Our target is an NlpE-like protein from Flavobacterium. The site we are looking at is a set of strands and neighboring loops, where hydrophobic side chains lie beside many basic ones.

Here is the target: MKIFYFFTFFFFTIVGFSQEYVGQYSKKKIAKNGELFEFSLTLNNDNSYTIEIHRNLNQCNSVDEFFRGKGKWQKENKKIRFFPDLSNEKNEIDLSGATARFDSKNKKVLVFFNLISSWDLSVGMQKID

And here is our starting binder, an antibody Fv: VH: QVQLVESGAEVKKPGSSVKVSCKASGGSFRKFVFSWVRQAPGQGPEWMGGIYLSLDALKYAPKFQGRVTITADDFAGTVYMELSSLRSEDTAMYYCAKADLDKGYYGLDVWGKGTTVTVSS VL: QSVLTQPPSVSAAPGQKVTISCSGSSSDFGDRDISWYQQLPGTAPKLLIYDDNKRPSGIPDRFSGSKSGTSATLGITGLQTGDEADYYCGTDESIFGASYVFGGGTKLTVL

Co-folded model of the target and the binder:
Amino acid sequence: MKIFYFFTFFFFTIVGFSQEYVGQYSKKKIAKNGELFEFSLTLNNDNSYTIEIHRNLNQCNSVDEFFRGKGKWQKENKKIRFFPDLSNEKNEIDLSGATARFDSKNKKVLVFFNLISSWDLSVGMQKID
Amino acid sequence: QVQLVESGAEVKKPGSSVKVSCKASGGSFRKFVFSWVRQAPGQGPEWMGGIYLSLDALKYAPKFQGRVTITADDFAGTVYMELSSLRSEDTAMYYCAKADLDKGYYGLDVWGKGTTVTVSS
Amino acid sequence: QSVLTQPPSVSAAPGQKVTISCSGSSSDFGDRDISWYQQLPGTAPKLLIYDDNKRPSGIPDRFSGSKSGTSATLGITGLQTGDEADYYCGTDESIFGASYVFGGGTKLTVL
């Protein structure tokens, strides 16, 4: 009983530290050129993540592009680190270089300071309740 | 290295306005969080407002709300602060300072040398 | 708006250690990045500590930072007469909102 309680406590403690950040985060953004971006990030309790970016040229014959990524995430102090499962598929998002932190005042906002370096894009994603 | 250079010292009459510029060189201008900070003689630094172009963020301290306007010219690499309806108590050293959150600095790691605004009746 | 409270002054002899406290008024103080600034007479503030306990390049390791609960502490060991200055804590209110706040400051006298 003590050994079982010890292992259960240790396991839940690790998961418990990440629990408040588990969920879905989203943002819609209109770029200067009129393009609509929709960002969707899911942080799962098994430390997996998925991210999707939907890009649309908000025009009559608009073209939709979807960019996707997946892997593992880890909270380190106030930062989130991403460890992508890269498969070299088309339109794959590589978050290994991303800089992300939770807002100091609002823990339901996750800020990416450099989401995709070639786009030079910063975005704050709101946790969906 | 990043440098911040404020425009020259100014002497103003009460009721007028002043516009101070801050030229940033080096680094990635849009990734900096810029702050305007003033310091009256014998007093501590007082945050006036800040701008962060990458997130379209702009905020003013409540004390200056309605009198301060902060703008930026991305192509010129320059941040501006305009303070209107000047009073004698606005006599101070005015600093621009920046943080680079992409490099993990949340502190204001680069400061200009400051510029004096004197308001005399 | 948050308030950062510092003692108005501290003093210690050369070679000794001194600590300067910074207390936050809000329940989210523990989640904030606390910075420390040194201001020598006639100069702009200089960043000593960021992200609670990190030193920028060029800051000697006799300057240290820590945070516990609703209080942050700047530690200075091996005090020198050149350390006589005003010291300010600072923190962001919200990164997303580009806002900041300073403490009232602490005058360090080296006796």
């Amino acid at each position: 009983m003590k050994i079982f309680y010890f292992f259960t406590f240790f396991f839940f403690t690790i998961v418990g530290f990440s629990q408040e950040y588990v969920g879905q985060y989203s943002k819609k953004k209109i770029a200067k050129n009129g393009e609509l971006f929709e960002f969707s990030l899911t942080l799962n309790n098994d430390n997996s993540y998925t991210i999707e970016i939907h890009r649309n040229l908000n025009q009559c014959n608009s073209v939709d592009e979807f960019f996707r990524g997946k892997g593992k995430w880890q909270k380190e102090n106030k930062k989130i680190r991403f460890f992508p499962d890269l498969s070299n598929e088309k339109n794959e998002i590589d978050l290994s270089g991303a800089t992300a932190r939770f807002d100091s005042k609002n823990k339901k906002v996750l800020v990416f300071f450099n989401l995709i370096s070639s786009w030079d894009l910063s975005v704050g994603m709101q946790k969906i309740d | 290295q990043v440098q911040l250079v404020e425009s020259g010292a100014e002497v103003k009459k009460p009721g007028s306005s002043v516009k101070v510029s801050c030229k940033a060189s080096g680094g990635s201008f849009r990734k900096f969080v810029f702050s305007w900070v003033r310091q009256a003689p014998g007093q501590g630094p007082e945050w006036m407002g800040g701008i962060y172009l990458s997130l379209d963020a702009l905020k003013y301290a409540p004390k200056f709300q309605g009198r301060v306007t902060i703008t930026a010219d991305d192509f010129a690499g320059t941040v501006y602060m305009e303070l209107s309806s000047l009073r004698s108590e606005d006599t101070a050293m005015y600093y621009c300072a920046k943080a680079d959150l992409d490099k993990g600095y949340y502190g204001l790691d680069v400061w200009g040398k400051g510029t004096t605004v004197t308001v005399s009746s | 708006q948050s308030v950062l409270t510092q003692p108005p002054s501290v003093s210690a002899a050369p070679g000794q250690k001194v600590t300067i406290s910074c207390s936050g008024s809000s329940s989210d103080f523990g989640d904030r990045d606390i910075s420390w600034y040194q201001q020598l007479p006639g100069t702009a503030p200089k960043l000593l500590i960021y992200d609670d306990n990190k030193r920028p390049s060029g800051i000697p390791d006799r300057f240290s930072g820590s945070k516990s609960g609703t209080s942050a502490t700047l530690g200075i060991t091996g005090l020198q007469t050149g350390d006589e200055a005003d010291y300010y804590c600072g923190t962001d209110e919200s990164i997303f909102g580009a806002s900041y706040v300073f403490g009232g400051g602490t005058k360090l006298t080296v006796l």

The strands carry K79, R101, V109, V111 and F113, while the loops carry K78, D120 and the stretch from D103 to K107. Numbering is sequential along each chain. Antibody residues are labelled heavy-chain or light-chain, and all others belong to the target.

A script chooses the edits, and we compare each mutant with the baseline, the best design so far. Every structure and every shift in binding is computed, and none has been checked by measurement.

## Mutant 1: three loops

We begin with heavy-chain Y52→L, heavy-chain D102→S and light-chain S94→K. Both original heavy-chain residues graze F113 and its surroundings, while the serine hydrogen-bonds to D103.

In terms of binding, these edits are predicted to make the antibody far inferior to the baseline. No reliable complex emerges, so contacts cannot tell us why.

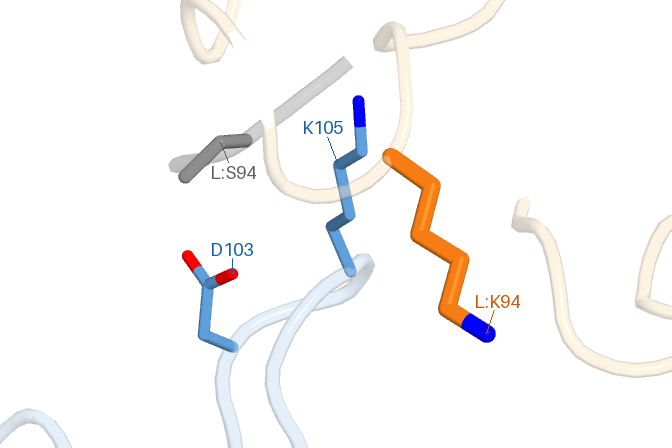
Light-chain S94→K is overlaid on the baseline pose near D103 and K105, with the old side chain gray, the new one orange and target residues blue. Throughout, dashed lines are the polar contacts of just the one model drawn; the description keeps to bonds found in a majority of the models.

## Mutant 2: an aspartate in CDR-L1

Next comes light-chain D33→L alone. The aspartate forms salt bridges with K78 and R101.

The prediction classes this mutant as affinity-enhancing, and it becomes our baseline. Leucine packs against those same two residues. Lysine and arginine have long hydrocarbon stems, which plausibly suit a nonpolar neighbor. Meanwhile, light-chain D51 switches its salt bridge from K78 to K79, and heavy-chain L101 gains a backbone hydrogen bond with N114.

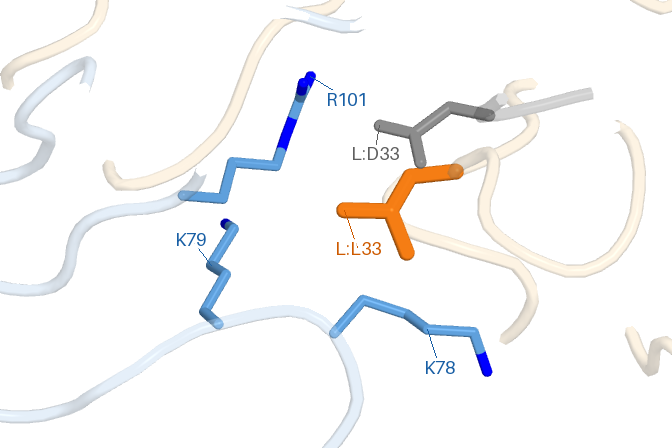
Light-chain D33→L appears with K78, K79 and R101.

## Mutant 3: CDR-H1 and both third loops

Now we combine heavy-chain V33→I, heavy-chain D102→G and light-chain F96→Y. The valine has no lasting contact, and the aspartate brushes N114 and L115. The phenylalanine lies against D103 and V109.

When we assess binding, this variant is predicted to hold less strongly than the baseline. The tyrosine adds a hydrogen bond to K27, but neither new heavy-chain residue engages the target, and the backbone bond to N114 disappears. We cannot yet separate the three effects.

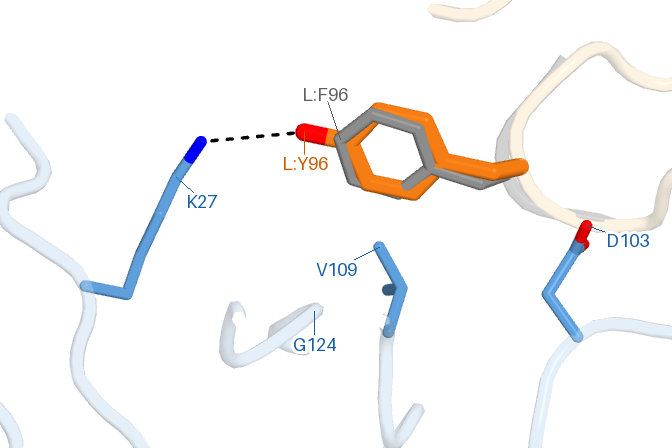
Light-chain F96→Y is shown among K27, D103, V109 and G124.

## Mutant 4: an aspartate in CDR-H3

Take heavy-chain D102→G by itself, removing a side chain that only skims N114 and L115.

If we introduce it, we expect much looser binding. Glycine makes only glancing contacts, and heavy-chain L101 again loses its bond to N114. Perhaps the aspartate helps hold CDR-H3 in shape, whereas glycine lets it wander. The previous mutant suffers less, suggesting that its other edits partly compensate.

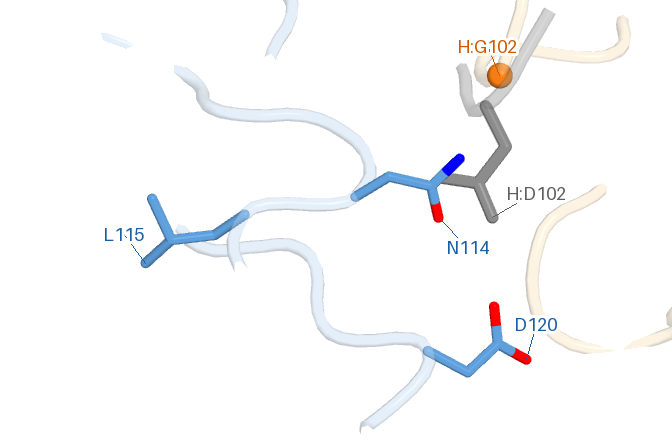
Heavy-chain D102→G appears near N114, L115 and D120.

## Mutant 5: charges in CDR-L3

Here we pair light-chain D92→L with light-chain G97→E. The aspartate forms a salt bridge with R101 and a hydrogen bond with S104, though it sits near the similarly charged D103. The glycine has no regular partner.

For binding, the pair is predicted to leave the antibody inferior to the baseline. Glutamate reaches K105 and N106, but leucine makes no stable contact, and the antibody shifts on the target. Losing the aspartate's links may outweigh the additions.

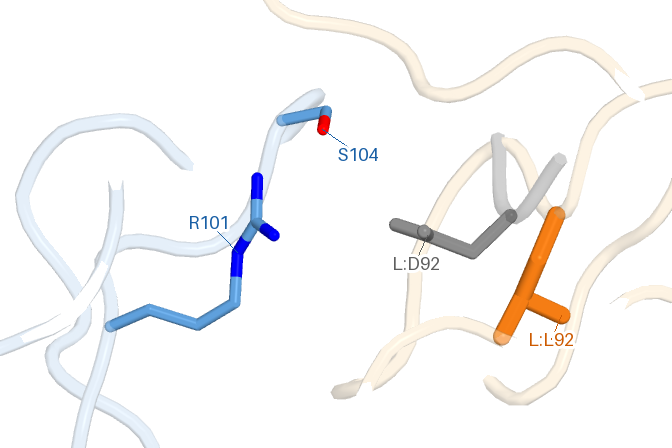
Light-chain D92→L is drawn with R101 and S104.

## Mutant 6: CDR-H1 and CDR-L3

Consider heavy-chain R30→L with light-chain D92→P. The arginine has no persistent contact in this baseline, while the aspartate holds R101 and S104.

The computed classification is strongly affinity-reducing, and we get no trustworthy structure. Proline removes the charge and could distort the loop, but that is conjecture.

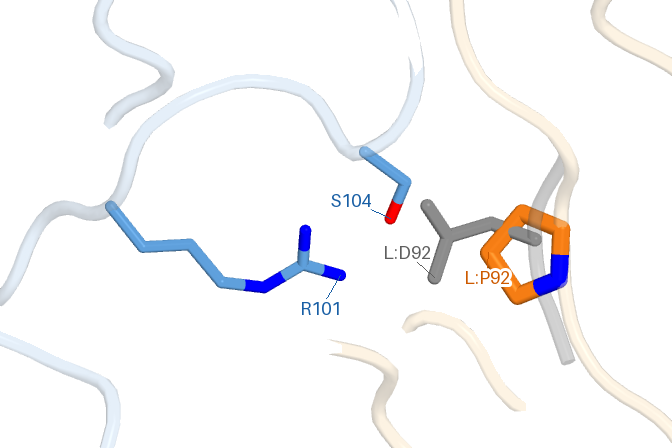
Light-chain D92→P is overlaid on the baseline pose beside R101 and S104.

## Mutant 7: CDR-H3 and CDR-L1

This mutant carries heavy-chain K103→S and light-chain L33→D. The lysine has no settled partner, and the leucine rests against K78 and R101.

Assessed for binding, the variant is predicted to be far weaker than the baseline. The restored aspartate recovers both salt bridges, the serine just reaches K79, and the backbone bond to N114 goes. Although two edits are involved, this agrees with mutant 2: packing seems preferable to charge pairing here.

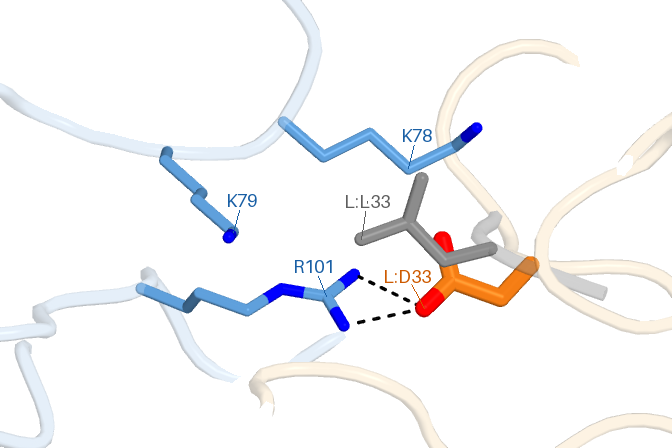
Light-chain L33→D is shown beside K78, K79 and R101.

## Mutant 8: three aliphatic replacements

We now try heavy-chain L101→I, light-chain G30→L and light-chain E93→V. The original leucine contacts F113 and bonds to the N114 backbone. The glycine grazes K78, and the glutamate grazes S104 and K105.

If we make these edits, the modelled result is much looser binding. Without a dependable pose, we cannot assign a cause.

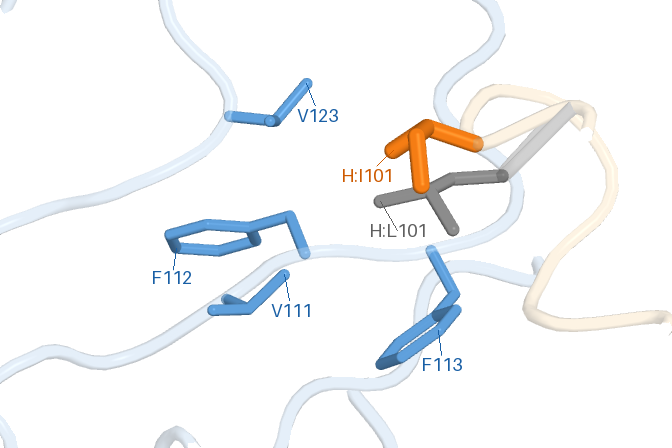
Heavy-chain L101→I is overlaid on the baseline pose near V111, F112, F113 and V123.

## Mutant 9: CDR-H3 and CDR-L3

Next are heavy-chain L101→P, light-chain F96→Y and light-chain G97→E. Recall that the leucine meets F113 and N114, the phenylalanine meets D103 and V109, and the glycine has no steady partner.

In predicted binding, this antibody is superior to the baseline, so all three edits carry forward. Proline keeps the F113 contact but gives up the N114 bond, which is therefore apparently dispensable. Tyrosine hydrogen-bonds to K27 and extends the packing to V111 and G124. Glutamate forms a salt bridge with K105 and a hydrogen bond with N106.

This broader CDR-L3 footprint may explain the gain, though no edit earns individual credit. Notice that both light-chain edits also occur in rejected mutants, there alongside the loss of an aspartate.

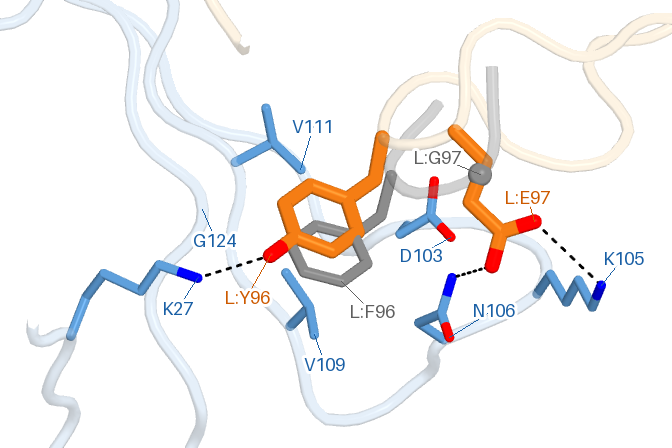
Light-chain F96→Y and G97→E appear with K27, D103, K105, N106, V109, V111 and G124.

## Mutant 10: both first loops

Now take heavy-chain S28→N and light-chain L33→F. The serine makes no sustained contact, while the leucine lies along K78 and R101.

This mutant is computed to be affinity-enhancing, and it becomes the baseline. Asparagine hydrogen-bonds to D120, and phenylalanine spreads across N77, K78, K79 and R101. A larger nonpolar face plausibly covers those side chains more fully, although either edit could supply the gain.

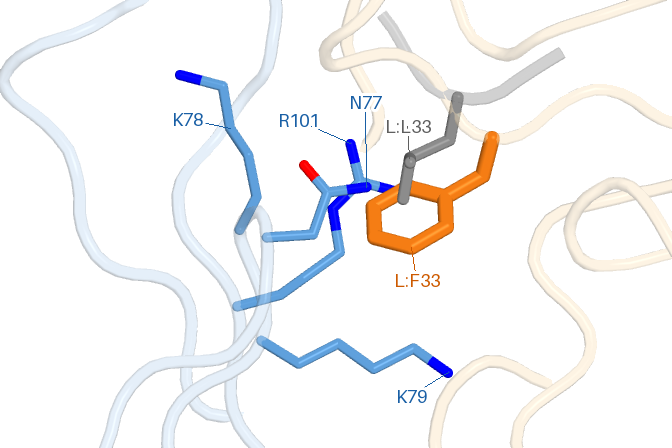
Light-chain L33→F is drawn with N77, K78, K79 and R101.

## Mutant 11: three neutral polar replacements

Here we have heavy-chain Y106→S, light-chain D31→S and light-chain E93→Q. The tyrosine nestles against K79, R101 and F113. The aspartate contacts K78, and the glutamate skims S104 and K105.

Looking at binding, we expect this variant to hold far less strongly than the baseline. No credible pose is available. Losing a ring that spans three target residues is a reasonable suspect, but we also remove two negative charges near a basic surface.

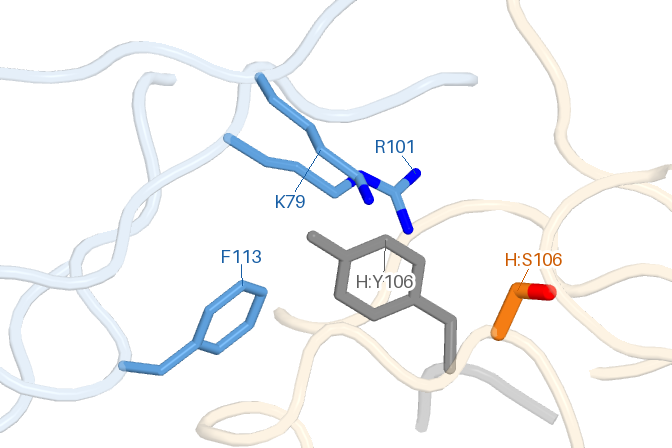
Heavy-chain Y106→S is overlaid on the baseline pose with K79, R101 and F113.

## Mutant 12: CDR-H2 and CDR-L3

We turn to heavy-chain Y52→W, light-chain I95→L and light-chain Y96→H. The first two positions contact F113, with the isoleucine also touching R101. The light-chain tyrosine covers D103, N106, V109, V111 and G124.

If we introduce these, the prediction is much looser binding. Tryptophan and leucine both reach V111, but leucine lets go of R101. Histidine adds a hydrogen bond to D103 yet packs against only D103 and V109. The fit over the strands may be poorer, though we cannot blame one edit.

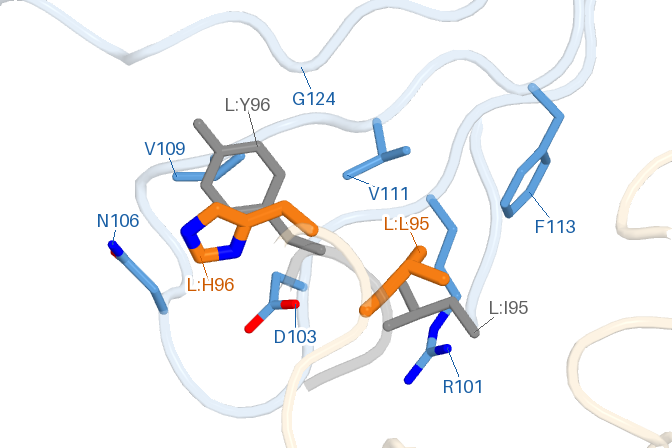
Light-chain Y96→H and I95→L appear with R101, D103, N106, V109, V111, F113 and G124.

## Mutant 13: an arginine in CDR-H1

Consider heavy-chain R30→K alone. The arginine sits near another positive charge, K32.

In terms of predicted binding, the edit leaves us roughly on par with the baseline, which we keep. Lysine forms a salt bridge with D120. Heavy-chain N28 and heavy-chain K31 already engage that residue, so another partner may add little.

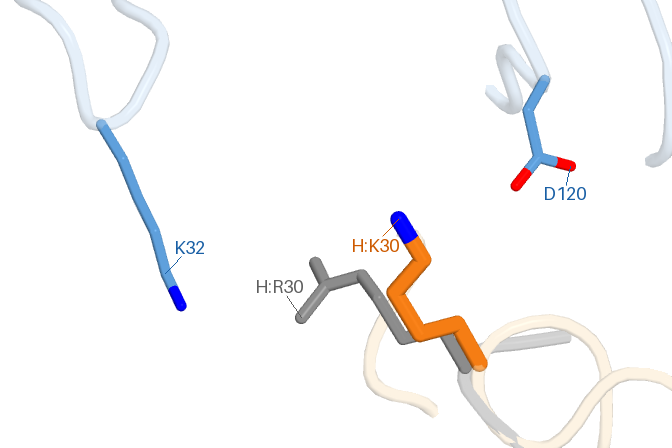
Heavy-chain R30→K is shown with K32 and D120.

## Mutant 14: one edit per chain

We pair heavy-chain V33→I with light-chain D92→L. The valine has no consistent contact, and the aspartate pairs with R101 close to D103.

The predicted classification is strongly affinity-reducing. Neither replacement holds the target, and the heavy chain loses contacts with F113 and T99. Every mutant lacking this aspartate fares worse, which suggests that its salt bridge matters, although it is never edited alone.

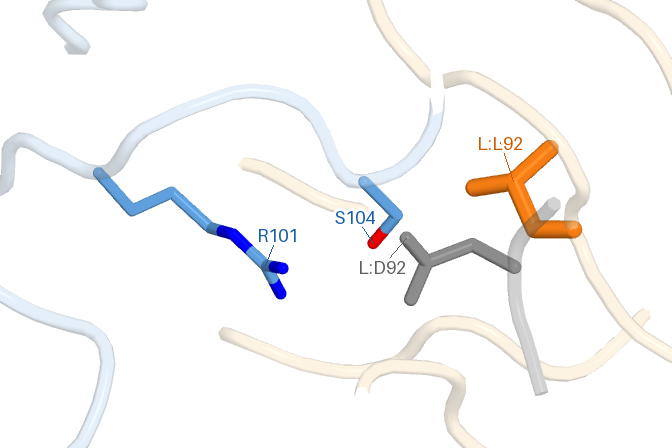
Light-chain D92→L appears beside R101 and S104.

## What this target wants

Our overall best is mutant 10, predicted to bind far better than the start. It carries heavy-chain S28→N and L101→P, with light-chain D33→F, F96→Y and G97→E.

Here is its sequence: VH: QVQLVESGAEVKKPGSSVKVSCKASGGNFRKFVFSWVRQAPGQGPEWMGGIYLSLDALKYAPKFQGRVTITADDFAGTVYMELSSLRSEDTAMYYCAKADPDKGYYGLDVWGKGTTVTVSS VL: QSVLTQPPSVSAAPGQKVTISCSGSSSDFGDRFISWYQQLPGTAPKLLIYDDNKRPSGIPDRFSGSKSGTSATLGITGLQTGDEADYYCGTDESIYEASYVFGGGTKLTVL

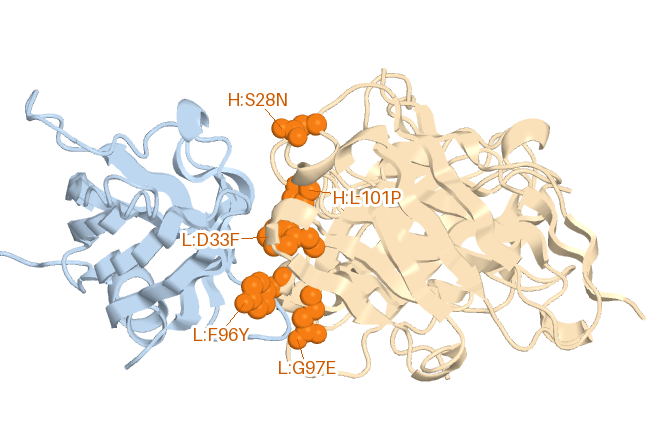
The whole final complex shows the target in pale blue and the binder in pale orange, with side chains that differ from the start as orange spheres.

The predictions favor broad packing at the center. That means a nonpolar side chain at light-chain 33 against K78 and R101, and tyrosine at light-chain 96 over V109 and V111. Around F113, they favor the rings of heavy-chain Y52, P101 and Y106, together with light-chain I95.

Around that core, the favored design has matched polar partners: acids at light-chain 92 for R101 and light-chain 97 for K105, and heavy-chain N28 and K31 for D120. Most of these preferences are inferred from contacts and combined edits.

The predictions argue most directly against aspartate at light-chain 33, despite its salt bridges, and glycine at heavy-chain 102, despite that position's modest contacts. More tentatively, they discourage shrinking the interface's aromatic rings or removing the acid at light-chain 92.